# Reading a minibinder's interface with Smc, edit by edit

The target, from the chromosome partition protein Smc of Candidatus Dojkabacteria: MAGAPQIGQLKSEISSAEKQKGAVSNQRSELQKGISQMQDAISSIGSNITRLRSQLSGQIPPEARKQITDQLSKLNNQRKTLQLRLAKAREQLGQTSEAIKGISAGIAARKSALTRLTGQLTRMPMYNREMGTKKG

The starting design, a 79-residue minibinder: MRWSWRSSRLQQLLQLLLLALQIMEYLFDGLEDFDDNGAFADGDPEAAERRRRRLQDFRERTARKFAKEASKMQKEFAS

Computed backbone of the complex, before any changes:
Amino acid sequence: MAGAPQIGQLKSEISSAEKQKGAVSNQRSELQKGISQMQDAISSIGSNITRLRSQLSGQIPPEARKQITDQLSKLNNQRKTLQLRLAKAREQLGQTSEAIKGISAGIAARKSALTRLTGQLTRMPMYNREMGTKKG
Amino acid sequence: MRWSWRSSRLQQLLQLLLLALQIMEYLFDGLEDFDDNGAFADGDPEAAERRRRRLQDFRERTARKFAKEASKMQKEFAS
């Protein structure tokens, strides 16, 4: 019976791959949540930039104008820093997505092989003889 | 890189998990330095403090989750 050890091997590989896919999927989910939270922080920085620019449109003392322009410079730098960090996080998100695709394709291929191998075994006379004797 | 199905797959996966942890630490590094000069204190210091605490809690929970997953993968690799 040439197929029985291969069936066990395929089932073990599928089980291991499902666990690995779960771990990478959890990683991807947490990365996405982190990216979303920092996108919200960037939006808050943008709102503050708009508010401070509106204050510059009015009549204000020179000292207040300098304080506002200094704060705008800092907020713009913080936004640029966060945008750079988000770009790296999105790159990592892509790598986790590619790993999930690879693991999923391997699982699908092994499930197909398992189905075909099981069908071949049910047509073999020795396998059918064993299944046919369980009446009793 | 093409995903390998054998034992090198487990090593690649472990490295992927560790890199993700490093990226999350990088993303939130110096979070107190982004005490926003206004971004989290948009005229509502209680809201800014709630957001800062939420981000810190998320950072800590995520670090624990990634460490736990990496430990599980290392045990599977060692067997």

The site is a helical surface of the target, where nonpolar residues such as Leu31, Met38 and Ala89 sit among polar ones such as Gln27, Glu30 and Gln92. The binder meets it with two helices and the loop between them. All the structures here are computed, and each outcome is an estimate drawn from them rather than a measurement.

Every mutant carries one edit to the binder and is compared with the running best, which at first is the starting design.

## Along the binder's first helix

What happens when leucine 17, midway along the first helix, changes to histidine?

Result: A large predicted loss, so the starting design stays. Leu17 rests against the target's Gln27, but the mutant cannot be placed on the target with confidence. That leaves no new contacts from which to read a cause.

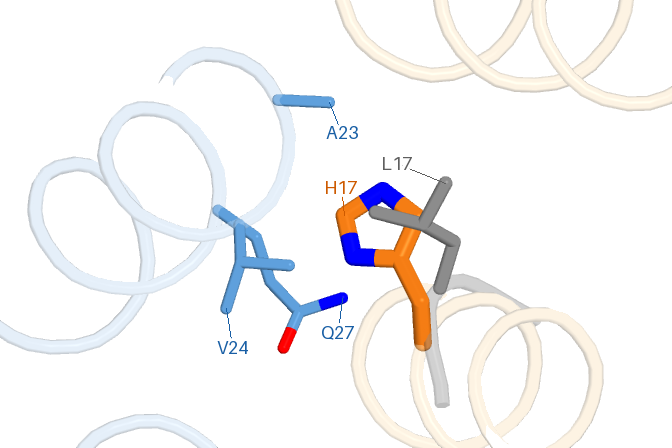
Leucine 17 to histidine, overlaid on the earlier design's pose near target Ala23, Val24 and Gln27, with the old side chain gray, the new one orange and target residues blue. Throughout, dashed lines are the polar contacts of just the one model drawn; a bond that most other predictions lack is treated as absent in the text.

What does changing aspartate 35 to tyrosine do, near the end of this helix?

Result: The mutant is expected to be a stronger binder, and it becomes the running best. Neither side chain keeps steady contact with the target, so the effect is probably indirect. Nearby, binder Leu31 gains target Gln37, and binder Phe34 trades target Gln78 for Ile45, while binder Phe28 and Asp29 each lose a contact. Replacing a charge with an aromatic ring may alter how this end of the helix settles.

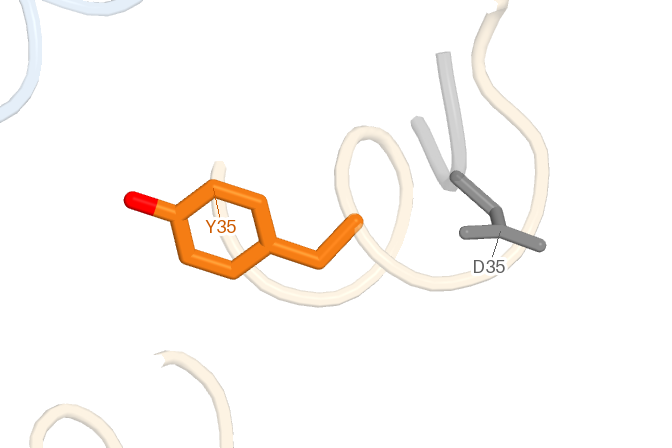
Aspartate 35 to tyrosine, with no target residue near enough to draw.

With Tyr35 in place, how does leucine 27 to threonine fare?

Result: The edit brings a large predicted loss and is dropped. Leu27 nestles among target Gly34, Met38, Arg85 and Ala89, whereas the mutant has no reliable placement. Threonine is shorter, more polar and less suited to a helix, so it probably fills this mostly nonpolar spot poorly.

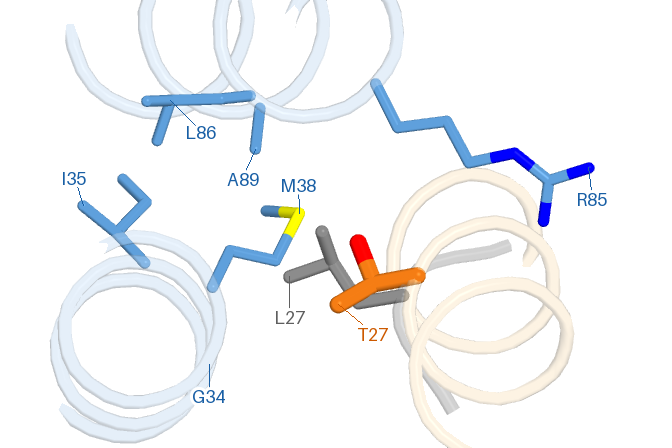
Leucine 27 to threonine, with target Gly34, Met38, Arg85 and Ala89.

What about methionine 24 to arginine, one turn earlier?

Result: This mutant is expected to be a much weaker binder and is set aside. Met24 lies against target Glu30 and Leu31; with arginine, the model finds no trustworthy arrangement of the complex. Although arginine could in principle pair with Glu30, burying its charge beside Leu31 is likely to be costly.

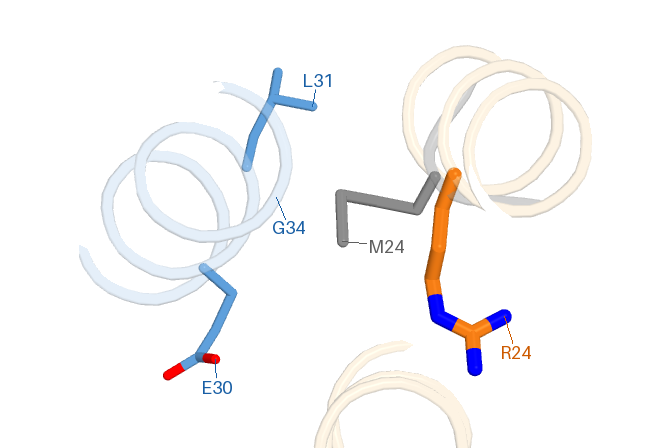
Methionine 24 to arginine, with target Glu30, Leu31 and Gly34.

What does leucine 17 to histidine do in the design that carries Tyr35?

Result: A predicted gain, and His17 joins Tyr35 in the running best. Histidine keeps leucine's contact with target Gln27 and adds a hydrogen bond to its amide. Binder Ala20 and Phe66 also gain contacts, while Leu16 and Met73 each lose one. The same edit fared very badly in the starting design, so the bond may help only once Tyr35 has adjusted the fit. Variability in the predictions could also contribute.

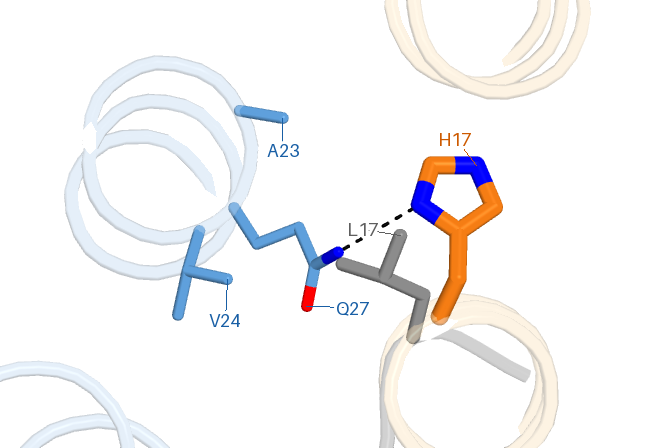
Leucine 17 to histidine, beside target Ala23, Val24 and Gln27.

One turn further on, what follows from alanine 20 to asparagine?

Result: The mutant is expected to be a stronger binder, so the running best now carries His17, Asn20 and Tyr35. Alanine simply touches target Gln27, while asparagine hydrogen-bonds to Gln27, Gln92 and Thr96. A compact amide that both donates and accepts hydrogen bonds appears to suit this polar cluster. That seems to outweigh the contacts that binder Leu16 and Leu27 lose with target Gln95 and Arg85, respectively.

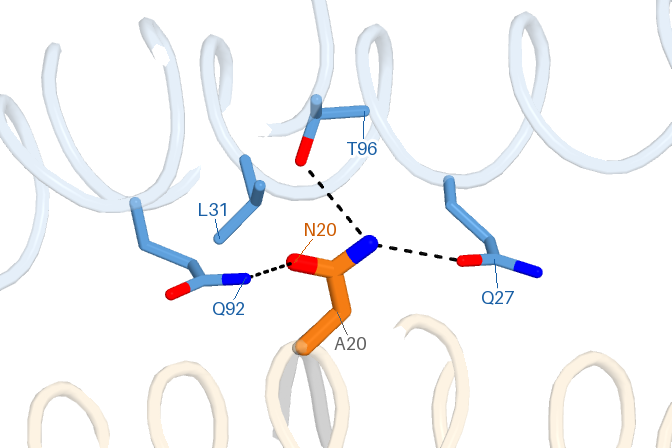
Alanine 20 to asparagine, among target Gln27, Leu31, Gln92 and Thr96.

## The second helix and the connecting loop

What is the effect of phenylalanine 58 to asparagine, in the second helix?

Result: Predicted binding is about the same, and the running best stands. The ring covers target Lys33, Gly34 and Gln37, whereas asparagine only grazes Gln37. Binder Thr62 also loses its hydrogen bond to target Glu30. The ring's coverage evidently contributes less than its size suggests.

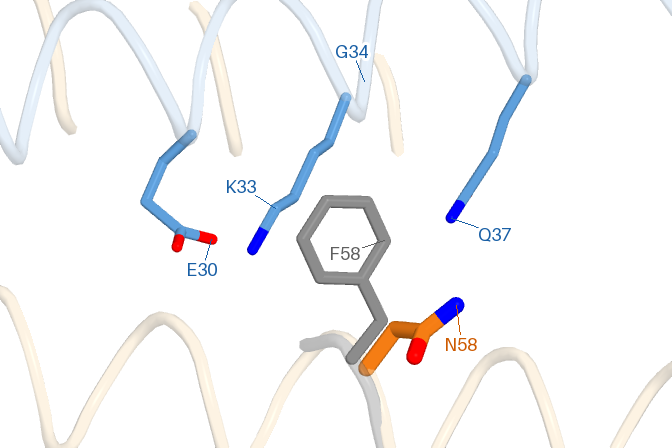
Phenylalanine 58 to asparagine, with target Glu30, Lys33, Gly34 and Gln37.

In the loop, what comes of aspartate 42 to glycine?

Result: No clear change is predicted, and Asp42 stays. Asp42 forms a salt bridge with target Arg51 in the starting design, but has no steady partner in the running best. Glycine has none either, so there is probably little here to lose.

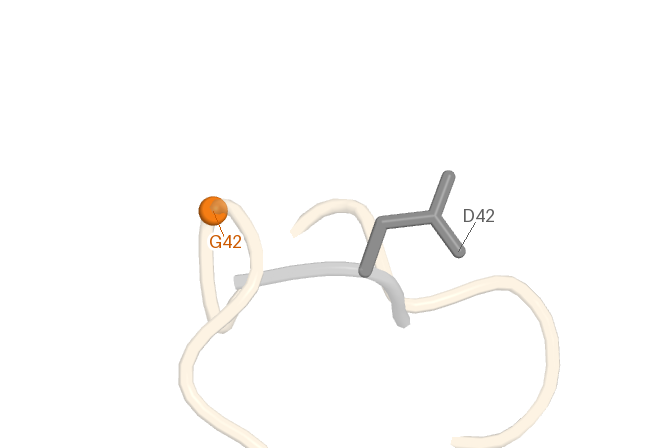
Aspartate 42 to glycine, with the old binder overlaid on the new pose and no target residue close enough to show.

## Back along the first helix

How does the design respond to leucine 31 to isoleucine?

Result: The mutant is expected to bind about as well, and the edit is not kept. Leucine contacts target Gln37 and Met38; isoleucine keeps both and adds Ala41. Either nonpolar shape seems to serve, and a longer contact list need not mean a predicted gain.

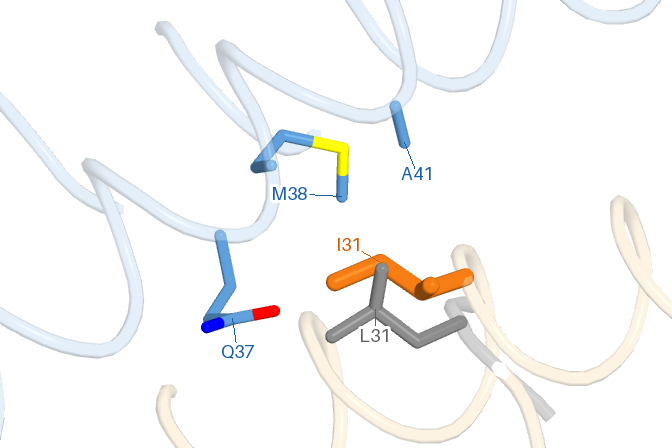
Leucine 31 to isoleucine, with target Gln37, Met38 and Ala41.

What about the same swap earlier in the helix, leucine 19 to isoleucine?

Result: Predicted binding holds level, so Leu19 remains. Leucine only brushes target Gln92, and isoleucine sits more firmly against it. A nonpolar side chain cannot hydrogen-bond to that amide, which may be why closer contact earns so little.

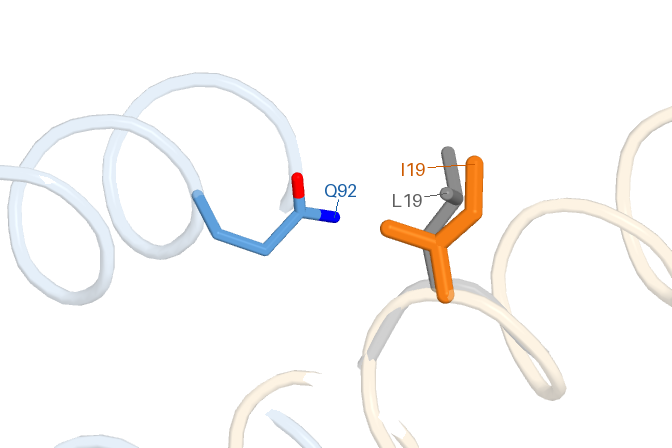
Leucine 19 to isoleucine, next to target Gln92.

What happens with leucine 13 to glutamate, toward the start of the helix?

Result: There is neither a predicted gain nor a loss, and the running best is unchanged. Both side chains lean on target Gln20. Glutamate can presumably make that contact with its carbon chain while leaving its charge in water.

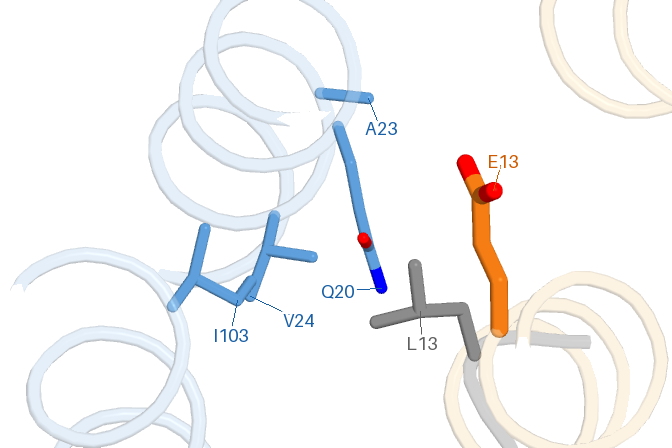
Leucine 13 to glutamate, with target Gln20, Ala23, Val24 and Ile103.

How does methionine 24 to alanine turn out?

Result: A predicted loss, so Met24 stays. Methionine reaches target Glu30 and Leu31, while alanine scarcely reaches Leu31. New contacts from binder Trp5, Leu13 and Leu16 do not make up the difference. Taken with the arginine mutant, this suggests that the position needs both length and nonpolar character.

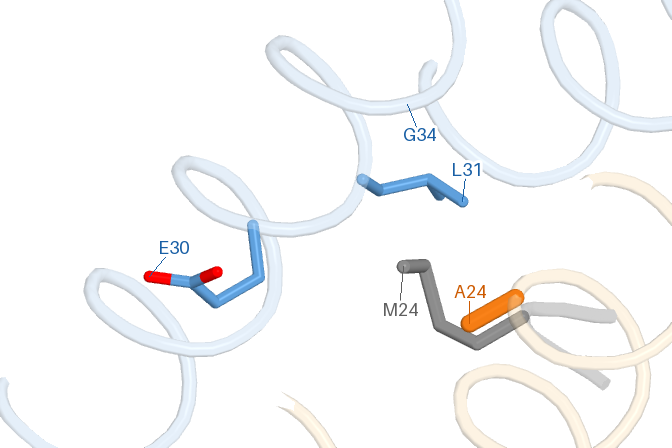
Methionine 24 to alanine, with target Glu30, Leu31 and Gly34.

What does an added hydroxyl do, in phenylalanine 34 to tyrosine?

Result: It makes no appreciable difference to predicted binding and is not carried forward. Both rings lie against target Ala41, Ile45 and Leu82, and tyrosine also reaches Gln78. This nonpolar patch appears to have room at its edge for a polar tip.

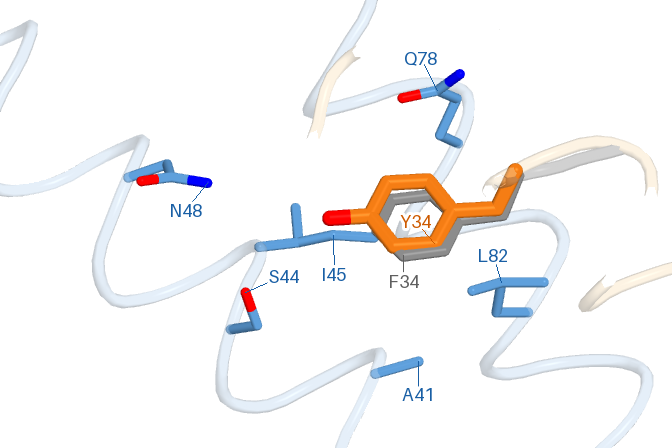
Phenylalanine 34 to tyrosine, with target Ala41, Ile45, Gln78 and Leu82.

What follows from asparagine 20 to tyrosine?

Result: The mutant is expected to be a weaker binder, and Asn20 is retained. The hydrogen bonds to target Gln27, Gln92 and Thr96 disappear, and the ring presses against Gln27, Glu30 and Leu31 instead. Since asparagine outperforms both alanine and tyrosine, well-placed polar groups seem to matter more here than bulk.

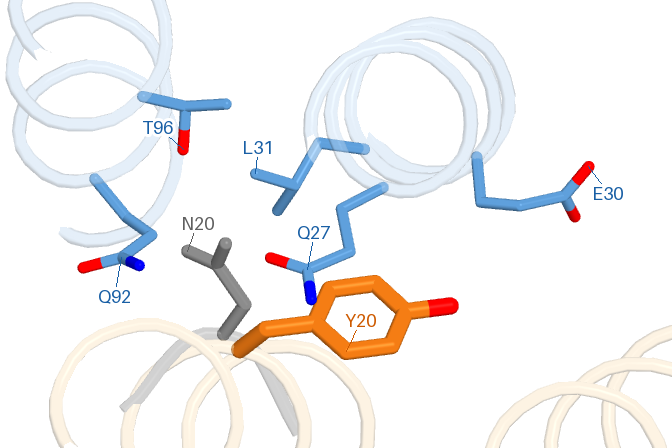
Asparagine 20 to tyrosine, with target Gln27, Glu30, Leu31, Gln92 and Thr96.

Near the top of the helix, what is the effect of arginine 9 to serine?

Result: Expected binding is essentially unchanged, as is the running best. Arginine makes only glancing contact with target Gln20, and serine makes no lasting contact. The position appears to lie at the fringe of the site.

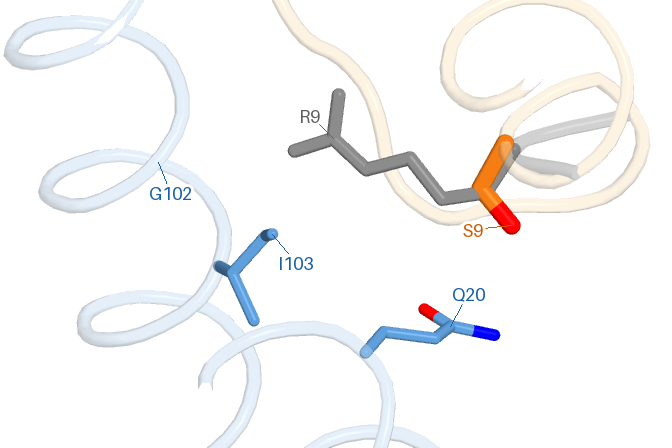
Arginine 9 to serine, near target Gln20, Gly102 and Ile103.

## The loop and the surface around target Gly34

What comes of phenylalanine 40 to valine, in the loop?

Result: The prediction is about even, and Phe40 stays. Its ring rests on target Ser44, while valine just skims Ser44 and Asn48. A nonpolar ring on a small polar residue probably contributes little to begin with.

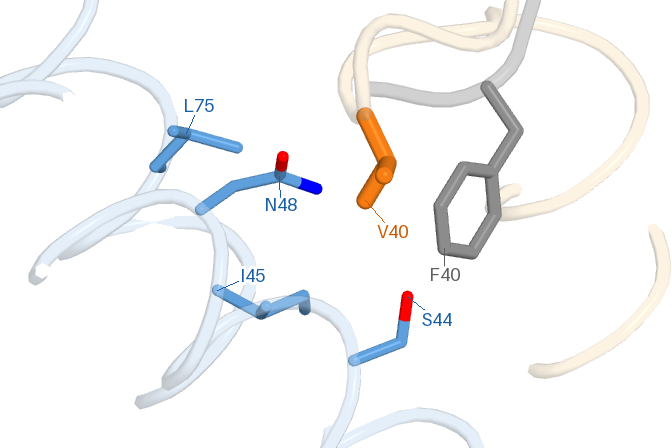
Phenylalanine 40 to valine, with target Ser44, Ile45, Asn48 and Leu75.

How does phenylalanine 58 to methionine compare?

Result: No real shift in binding is predicted, so the edit is left behind. Methionine keeps the ring's contact with target Gln37 but gives up Lys33 and Gly34. With aromatic, polar and flexible nonpolar residues all performing alike, this position looks permissive.

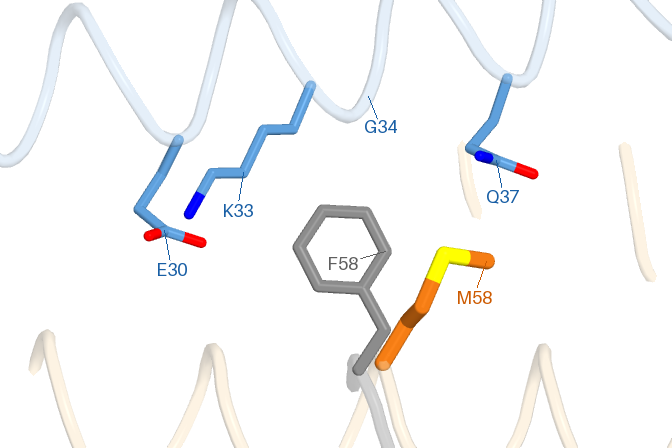
Phenylalanine 58 to methionine, with target Glu30, Lys33, Gly34 and Gln37.

What happens with leucine 27 to phenylalanine, in the first helix?

Result: The predicted loss is large, and Leu27 stays. Phenylalanine keeps leucine's contacts with target Gly34, Met38 and Ala89 and adds Ile35, so the contacts alone do not explain the drop. The rigid ring may crowd the space. Because threonine also fares very badly, the spot seems to need something close to leucine's size and shape.

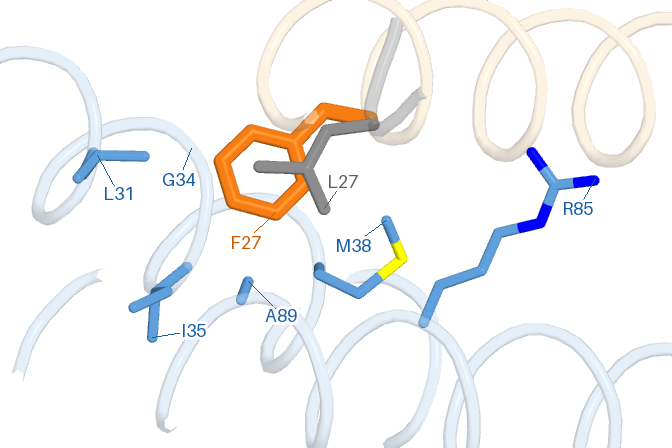
Leucine 27 to phenylalanine, with target Leu31, Gly34, Ile35, Met38, Arg85 and Ala89.

## The whole interface

The best design overall combines aspartate 35 to tyrosine, leucine 17 to histidine and alanine 20 to asparagine. Its modelled interface is confident, and it is expected to be a much stronger binder than the starting design.

Its sequence: MRWSWRSSRLQQLLQLHLLNLQIMEYLFDGLEDFYDNGAFADGDPEAAERRRRRLQDFRERTARKFAKEASKMQKEFAS

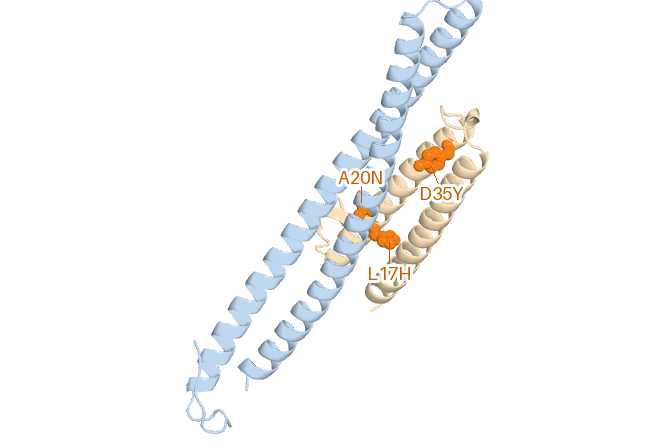
The final complex, with the target pale blue, the binder pale orange and the side chains that differ from the start as orange spheres.

The predictions favor a closely fitted nonpolar core on the binder's first helix: leucine at 27 against target Gly34, Met38 and Ala89, and methionine at 24 against target Leu31. Beside that core they favor hydrogen bonding, with asparagine at 20 reaching target Gln27, Gln92 and Thr96, and histidine at 17 meeting Gln27. Histidine is favored only alongside Tyr35, which itself seems to act indirectly.

Binder position 31 accepts leucine or isoleucine, and position 34 accepts phenylalanine or tyrosine. Binder positions 9, 13, 19, 40, 42 and 58 tolerate the edits tried. Binder Ile23, Tyr26 and the second-helix residues around target Glu30 also make contacts, but their importance is untested.

The predictions argue against a short polar residue or an aromatic ring at binder position 27, a positive charge or a very small side chain at 24, and a bulky ring at 20. On this target, they favor side chains matched to the size and polarity of each spot over those that merely touch more of it.